Designing a minibinder against dihydroorotate dehydrogenase

The site on this dihydroorotate dehydrogenase from Eubacteriales poses a mixed chemical problem. Greasy side chains lie beside charged residues and loops with exposed backbone, so a binder must cover the former while giving polar groups a partner or access to water.

Target sequence: MGIMIVGGDNIKMINCHLCSKGFCVIKHISGRKNNHKCVDIPQNAELVIVLIDFVNHKLCEHIKKESKKLGIKTIYSKRAWSSIENLLLTI

Starting binder, 93 residues: MEEIIQKAFKKYKKKIMRIIQRIMSRLYRMVRRLKEKNRKKFRKKRHKLFRLVIKFTSSKDPEEVLKNLKKIIKAIKDLYKLIKKLFKEEKKQ

Computed backbone of the complex, before any changes:
Amino acid sequence: MGIMIVGGDNIKMINCHLCSKGFCVIKHISGRKNNHKCVDIPQNAELVIVLIDFVNHKLCEHIKKESKKLGIKTIYSKRAWSSIENLLLTI
Amino acid sequence: MEEIIQKAFKKYKKKIMRIIQRIMSRLYRMVRRLKEKNRKKFRKKRHKLFRLVIKFTSSKDPEEVLKNLKKIIKAIKDLYKLIKKLFKEEKKQ
Repeated sequence: MGIMIVGGDNIKMINCHLCSKGFCVIKHISGRKNNHKCVDIPQNAELVIVLIDFVNHKLCEHIKKESKKLGIKTIYSKRAWSSIENLLLTI
Repeated sequence: MEEIIQKAFKKYKKKIMRIIQRIMSRLYRMVRRLKEKNRKKFRKKRHKLFRLVIKFTSSKDPEEVLKNLKKIIKAIKDLYKLIKKLFKEEKKQ
């Protein structure tokens, strides 16, 4: 079960929590560089998690459009695991 | 004693998750041969299974875990049915 994470520099703790639930981070993009044009969402991703404090508006809109085009769910969360976990339980 | 039971329960859930992951890998390999429009239909229907898996992994109540597992089995069967239908439709065109 693959997940893509957009934003943040160090997602080790998020990855550990996801792994404990049986998921795998198959792609991570920090969003710090001007690379919006190269962002592809893996078609085998079950979910895209956008860390809203680490991405600009243009990247968010690009991910929103691409995930909708592919039919892949996206959630927008703060970096804290408690925030991510709460959103996971409500989707 | 309770700690031993909880460790066994967690190990059981991990084994089931590995089985689900293998099944999903097989489904993904089948779906790659479909046209993009139909691959999107599969990804949309797959989201229901993903939600059920989250509930399964997050629940600590054995009764709730069993209930969610039954729903997961049904969702996997529905995905197989969708894939067969989509291949049949592409052969007619």

All structures and binding outcomes here are computed predictions, not measurements. The binder has three helices and meets the target with the first two. Each step edits the running best, initially the starting design.

Step 1. Q: Is predicted binding worse or better with Y28W and I54V? A: Much worse. Binder Tyr28, in helix 1, rests on target Asn44, while Ile54, in helix 2, packs against target Phe23, Leu88 and Ile91. The variant has no reliable pose. Valine offers that greasy cluster one carbon fewer, a possible cost, but the two edits cannot be separated here.

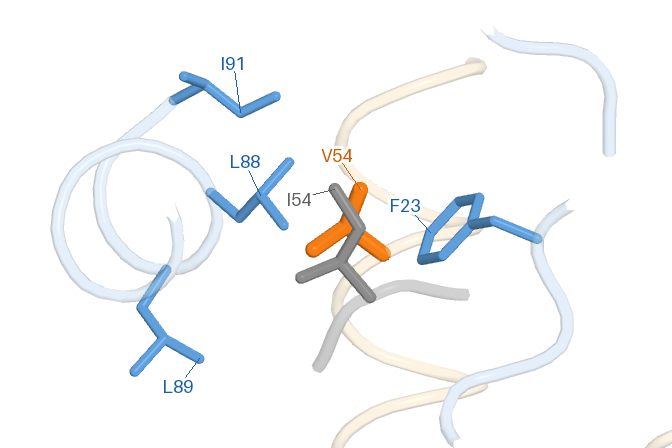
I54V beside target Phe23, Leu88, Leu89 and Ile91, with the old side chain gray, the new one orange and target residues blue. Dashes in these pictures mark polar contacts in a single prediction; the text counts only contacts that most of the models share.

Step 2. Q: Where does the K40V, T57D variant land relative to the running best? A: Far below it in predicted binding, with no trustworthy placement. In helix 2, Lys40 lies along target Lys69, Leu70 and Gly71 and hydrogen-bonds to the Lys69 backbone; Thr57 touches target Lys21. Valine lacks lysine's reach and amino group. Aspartate might pair with target Lys21, but any such benefit fails to save the combination.

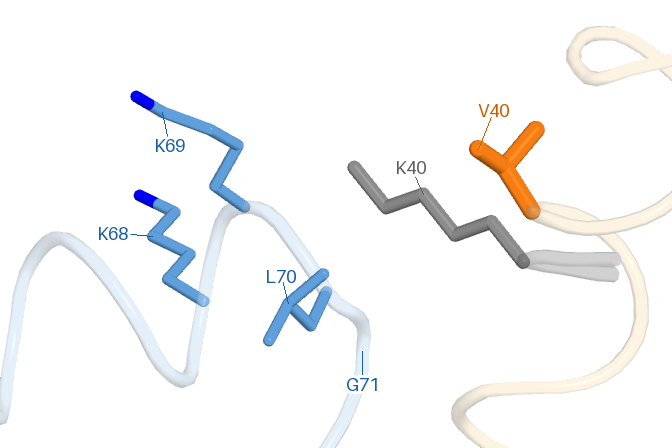
K40V, overlaid on the earlier pose, near target Lys69, Leu70 and Gly71.

Step 3. Q: Is the E36L, F50Y variant predicted to be a stronger binder than the running best? A: No, far weaker, and its position is uncertain. Binder Glu36 only grazes target Gln43 and Leu70. Phe50, in the middle of helix 2, nestles among target Met1, Ile3, Phe23, Glu46, Leu47 and Ile91. Burying a tyrosine hydroxyl in these mostly nonpolar surroundings could be costly, though E36L may contribute.

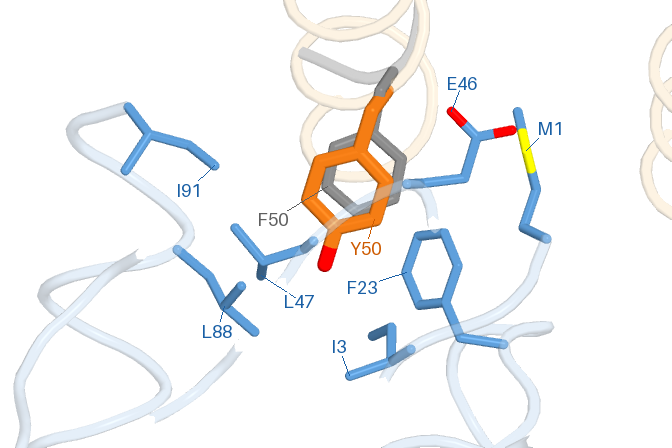
F50Y, overlaid on the earlier pose, among target Met1, Ile3, Phe23, Leu47 and Ile91.

Step 4. Q: After M24I and R43V, is the binder expected to bind more or less avidly? A: Much less avidly, it seems; no convincing complex emerges. Met24 in helix 1 packs against target Met1. Arg43 in helix 2 lies against target Gln43, Leu70 and Ile72, hydrogen-bonding to Gln43 and the Leu70 backbone. A valine side chain can make neither bond, which makes R43V a plausible but unproven culprit.

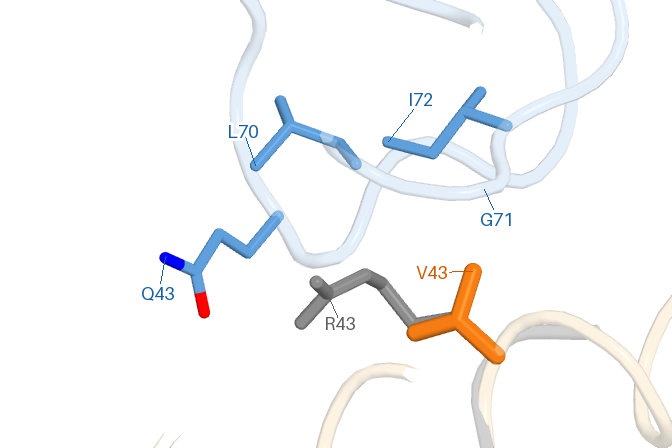
R43V, overlaid on the earlier pose, facing target Gln43, Leu70 and Ile72.

Step 5. Q: Does I54P enhance predicted binding? A: No, it reduces it sharply and leaves no dependable pose. Proline replaces the isoleucine that covers target Phe23, Leu88 and Ile91, and it lacks the backbone NH a helix needs. This single edit probably both disturbs helix 2 and spoils the packing.

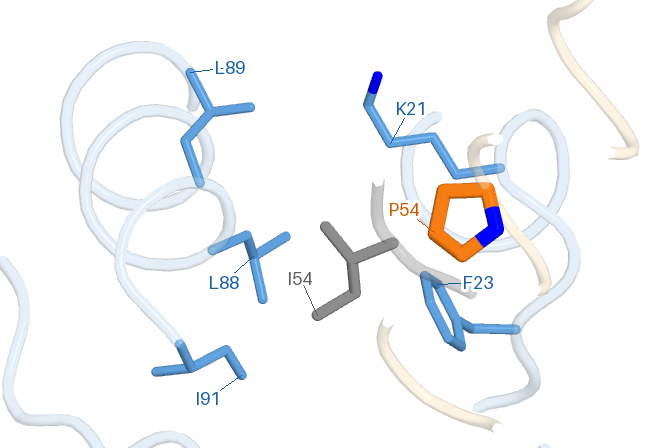
I54P near target Phe23, Leu88, Leu89 and Ile91.

Step 6. Q: I'm curious: do M17S, R43N and L49F leave the target bound more firmly in the prediction? A: No, far less firmly, with the pose unresolved. Binder Met17 in helix 1 rests on target Gly22, and Leu49 in helix 2 just brushes target Met1. Asparagine at binder position 43 is polar but probably too short to bridge target Gln43 and Leu70. Both replacements of Arg43 accompany large losses, although neither is tested alone.

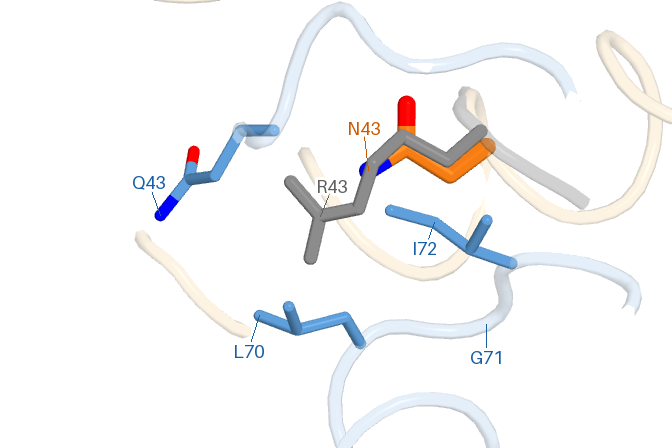
R43N, overlaid on the earlier pose, near target Gln43, Leu70 and Ile72.

Step 7. Q: Is predicted binding worse or better with Y28W and R39Q? A: Better, and both edits carry forward. Binder Trp28 keeps tyrosine's contact with target Asn44 and adds Gln43, while Gln39 in helix 2 skims target Gln43 as arginine did. The broader ring may explain the gain, though it is not isolated. The gain comes despite binder Arg43 and Arg46 each losing a hydrogen bond to target Gln43, and Arg46 losing its salt bridge to target Glu46. This also casts suspicion on I54V in step 1.

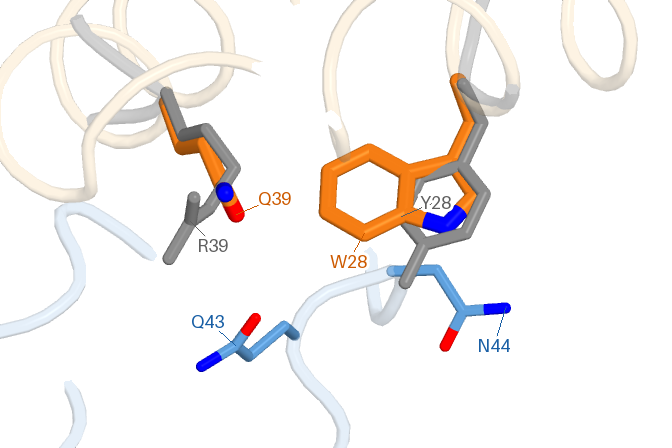
Y28W and R39Q beside target Gln43 and Asn44.

Step 8. Q: Where does the F50M, V53I variant land relative to the running best? A: Far below it in predicted binding. Binder Met50 keeps target Phe23 and Glu46 but gives up Ile3, Leu47 and Ile91. Ile53 touches target Met1 and Phe23, as valine did. Binder His47 leaves target Ile91 and gains backbone hydrogen bonds to Gly71 and Lys73, and Ile54 reaches target Leu89, without making up the loss. The likeliest reading is that a flexible chain fills this hollow less well than phenylalanine's ring.

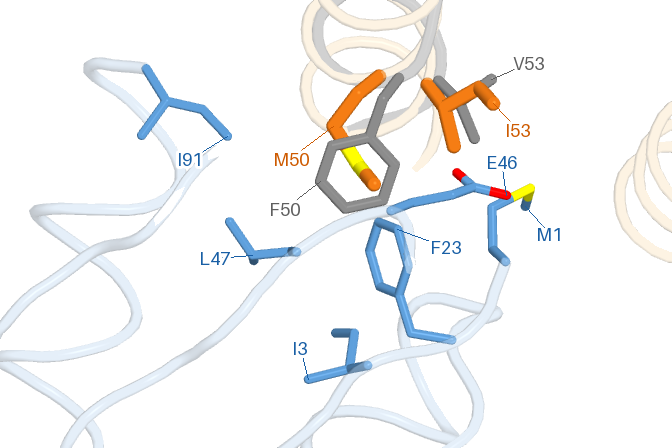
F50M and V53I against target Met1, Ile3, Phe23, Leu47 and Ile91.

Step 9. Q: Is the Q21N variant predicted to be a stronger binder than the running best? A: Yes, stronger, and the edit is kept. Gln21 in helix 1 hydrogen-bonds to the backbone of target Gly22; asparagine bonds to both Gly22 and Met1. The shorter amide apparently fits between these backbone groups better. Elsewhere, binder Arg46 regains its salt bridge, Leu49 packs on target Met1 as Met24 loosens from it, and Ile54 adds target Leu89.

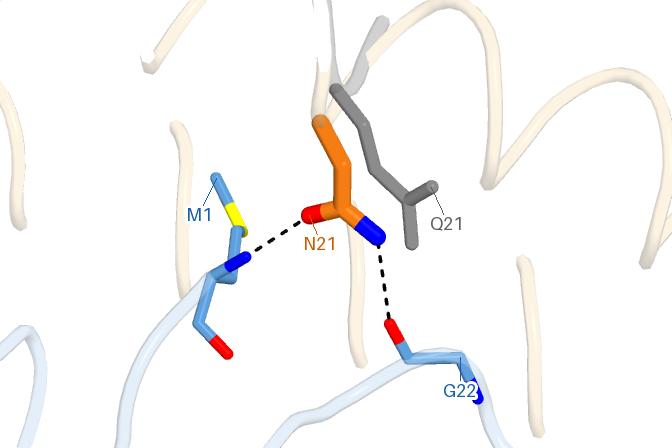
Q21N beside target Met1 and Gly22.

Step 10. Q: After I20L, K44I and I54V, is the binder expected to bind more or less avidly? A: Far less avidly, it seems, and it has no credible pose. Binder Ile20 in helix 1 hardly meets target Met1, Lys44 in helix 2 rests on target Gly71, and Ile54 now covers target Phe23, Leu88, Leu89 and Ile91. Trimming Ile54 is again suspect, but either companion edit could matter.

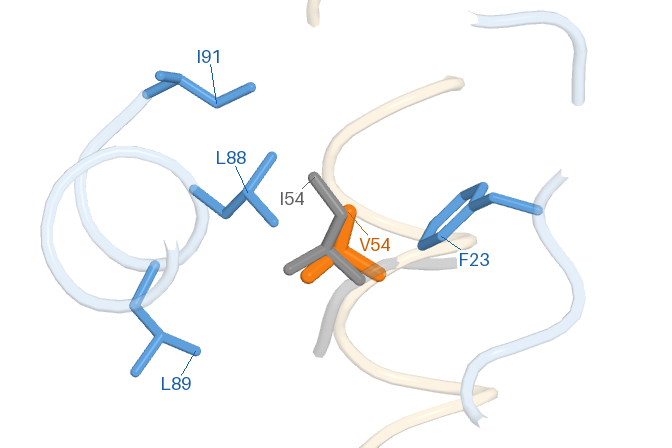
I54V facing target Phe23, Leu88, Leu89 and Ile91.

Step 11. Q: Does the K14R, E36R, R51M variant enhance predicted binding? A: No, it reduces it greatly, and the binder cannot be placed with confidence. Binder Lys14 has no stable contact, Glu36 grazes target Gln43 and Leu70, and Arg51 in helix 2 packs against target Ile91. Methionine gives up a charge near the end of the target chain, and E36R reverses another, but these sparse contacts do not explain the loss.

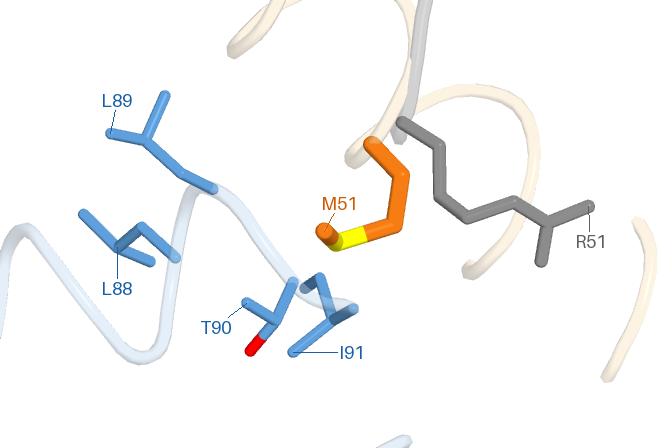
R51M, overlaid on the earlier pose, near target Leu88, Leu89, Thr90 and Ile91.

Step 12. Q: Do H47Q and I54V leave the target bound more firmly in the prediction? A: No, much less firmly. In helix 2, Gln47 trades histidine's packing on target Lys73 and Ile91 for a hydrogen bond to the Gly71 backbone. Val54 retains only target Leu88, losing Phe23, Leu89 and Ile91. Helix 1 gains contacts with target Met1 and Phe23, but binder Trp28 leaves target Gln43 and Asn44, and binder Lys40 loses its backbone bond. Poorer hydrophobic filling may be shifting the whole binder.

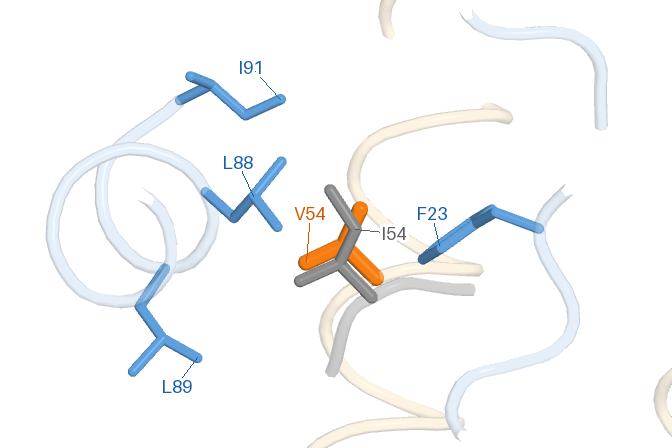
I54V with target Phe23, Leu88, Leu89 and Ile91 around it.

Step 13. Q: Is predicted binding worse or better with K92N? A: Neither; it is about the same. Binder position 92, at the end of helix 3, makes no lasting target contact as lysine or asparagine, so its charge seems unimportant. The edit is not kept.

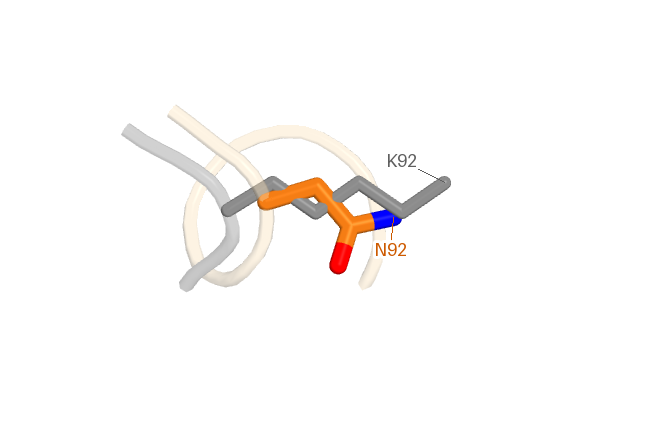
K92N, with no target residue close enough to draw.

Step 14. Q: Where does the I5E, M24S, D78E variant land relative to the running best? A: Above it in predicted binding, and all three edits carry forward. Binder Met24 only brushes target Met1 and Glu46, whereas Ser24 packs against Met1; a smaller residue may let helix 1 sit more snugly. Position 5 in helix 1 and position 78 in helix 3 make no steady contact before or after. They could act indirectly, so serine cannot take sole credit.

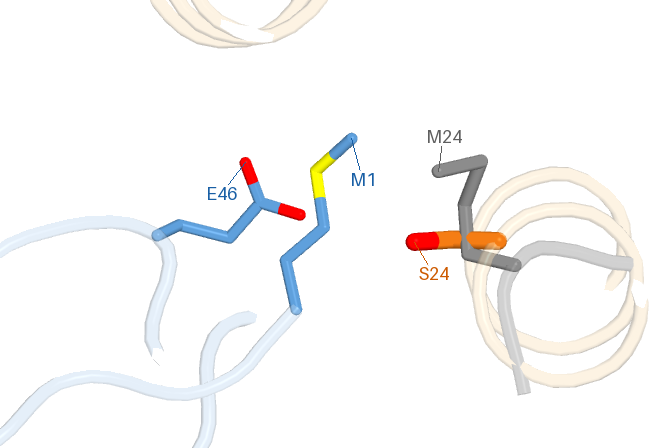
M24S beside target Met1 and Glu46.

Step 15. Q: Is the K67R variant predicted to be a stronger binder than the running best? A: No, roughly equivalent. The edit preserves a positive charge in helix 3, where neither side chain engages the target. Lysine stays.

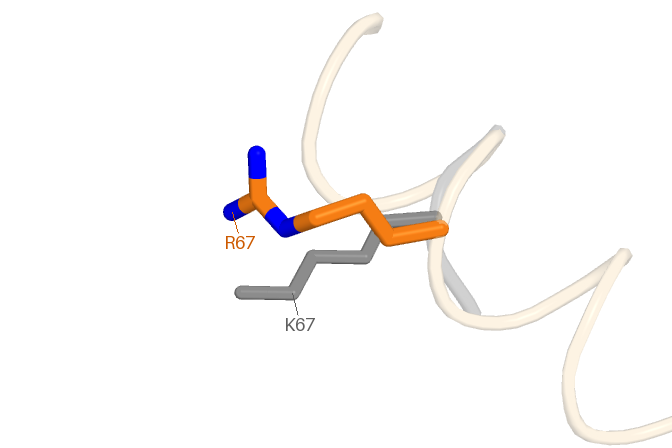
K67R, with no target residue near enough to show.

Step 16. Q: After H47Q and V53A, is the binder expected to bind more or less avidly? A: Apparently neither, and the edits are not kept. Binder Gln47 swaps packing on target Lys73 for a Gly71 backbone bond, while Ala53 still touches target Met1 and Phe23. Binder Met17 and Phe50 pick up target Phe23 and Ile3, respectively. With H47Q tolerated here, I54V becomes the likelier cause of the loss in step 12.

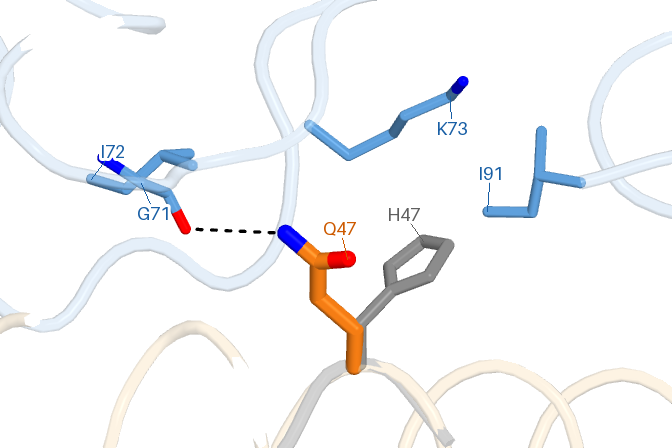
H47Q near target Gly71, Ile72, Lys73 and Ile91.

The best design overall comes from step 14 and carries I5E, Q21N, M24S, Y28W, R39Q and D78E. Its modelled interface is confident, and its predicted binding is far better than at the start.

Final binder: MEEIEQKAFKKYKKKIMRIINRISSRLWRMVRRLKEKNQKKFRKKRHKLFRLVIKFTSSKDPEEVLKNLKKIIKAIKELYKLIKKLFKEEKKQ

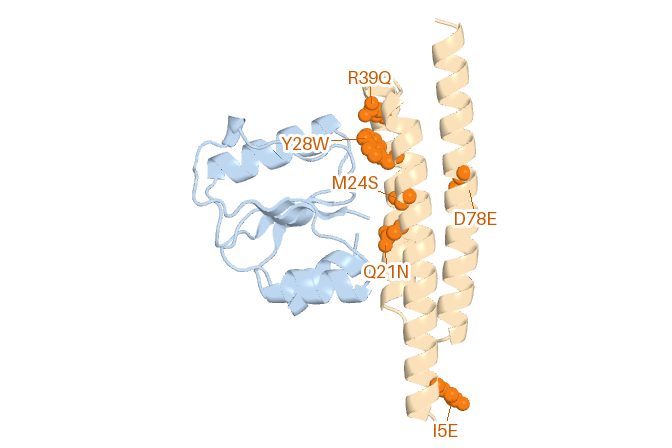
The final complex, with the target pale blue, the binder pale orange and side chains that differ from the start as orange spheres.

For this target, the predictions favor a hydrophobic core on binder helix 2: phenylalanine at 50 and isoleucine at 54, together covering target Phe23, Leu47, Leu88, Leu89 and Ile91. Beside it, they favor keeping long, basic Lys40 and Arg43 against the target backbone at Lys69 and Leu70, with Arg46 paired to target Glu46. On helix 1, the clearest preference is Asn21, a short amide bonding to the target backbone at Met1 and Gly22. Small Ser24 and broad Trp28 are also favored, though each arrives with other edits.

Binder positions 47 and 53 tolerate glutamine and alanine together, and the helix 3 edits at 67 and 92 matter little. The predictions argue against proline at 54 and, on the weaker evidence of combined edits, against valine at 54, tyrosine or methionine at 50, and short side chains at 40 or 43.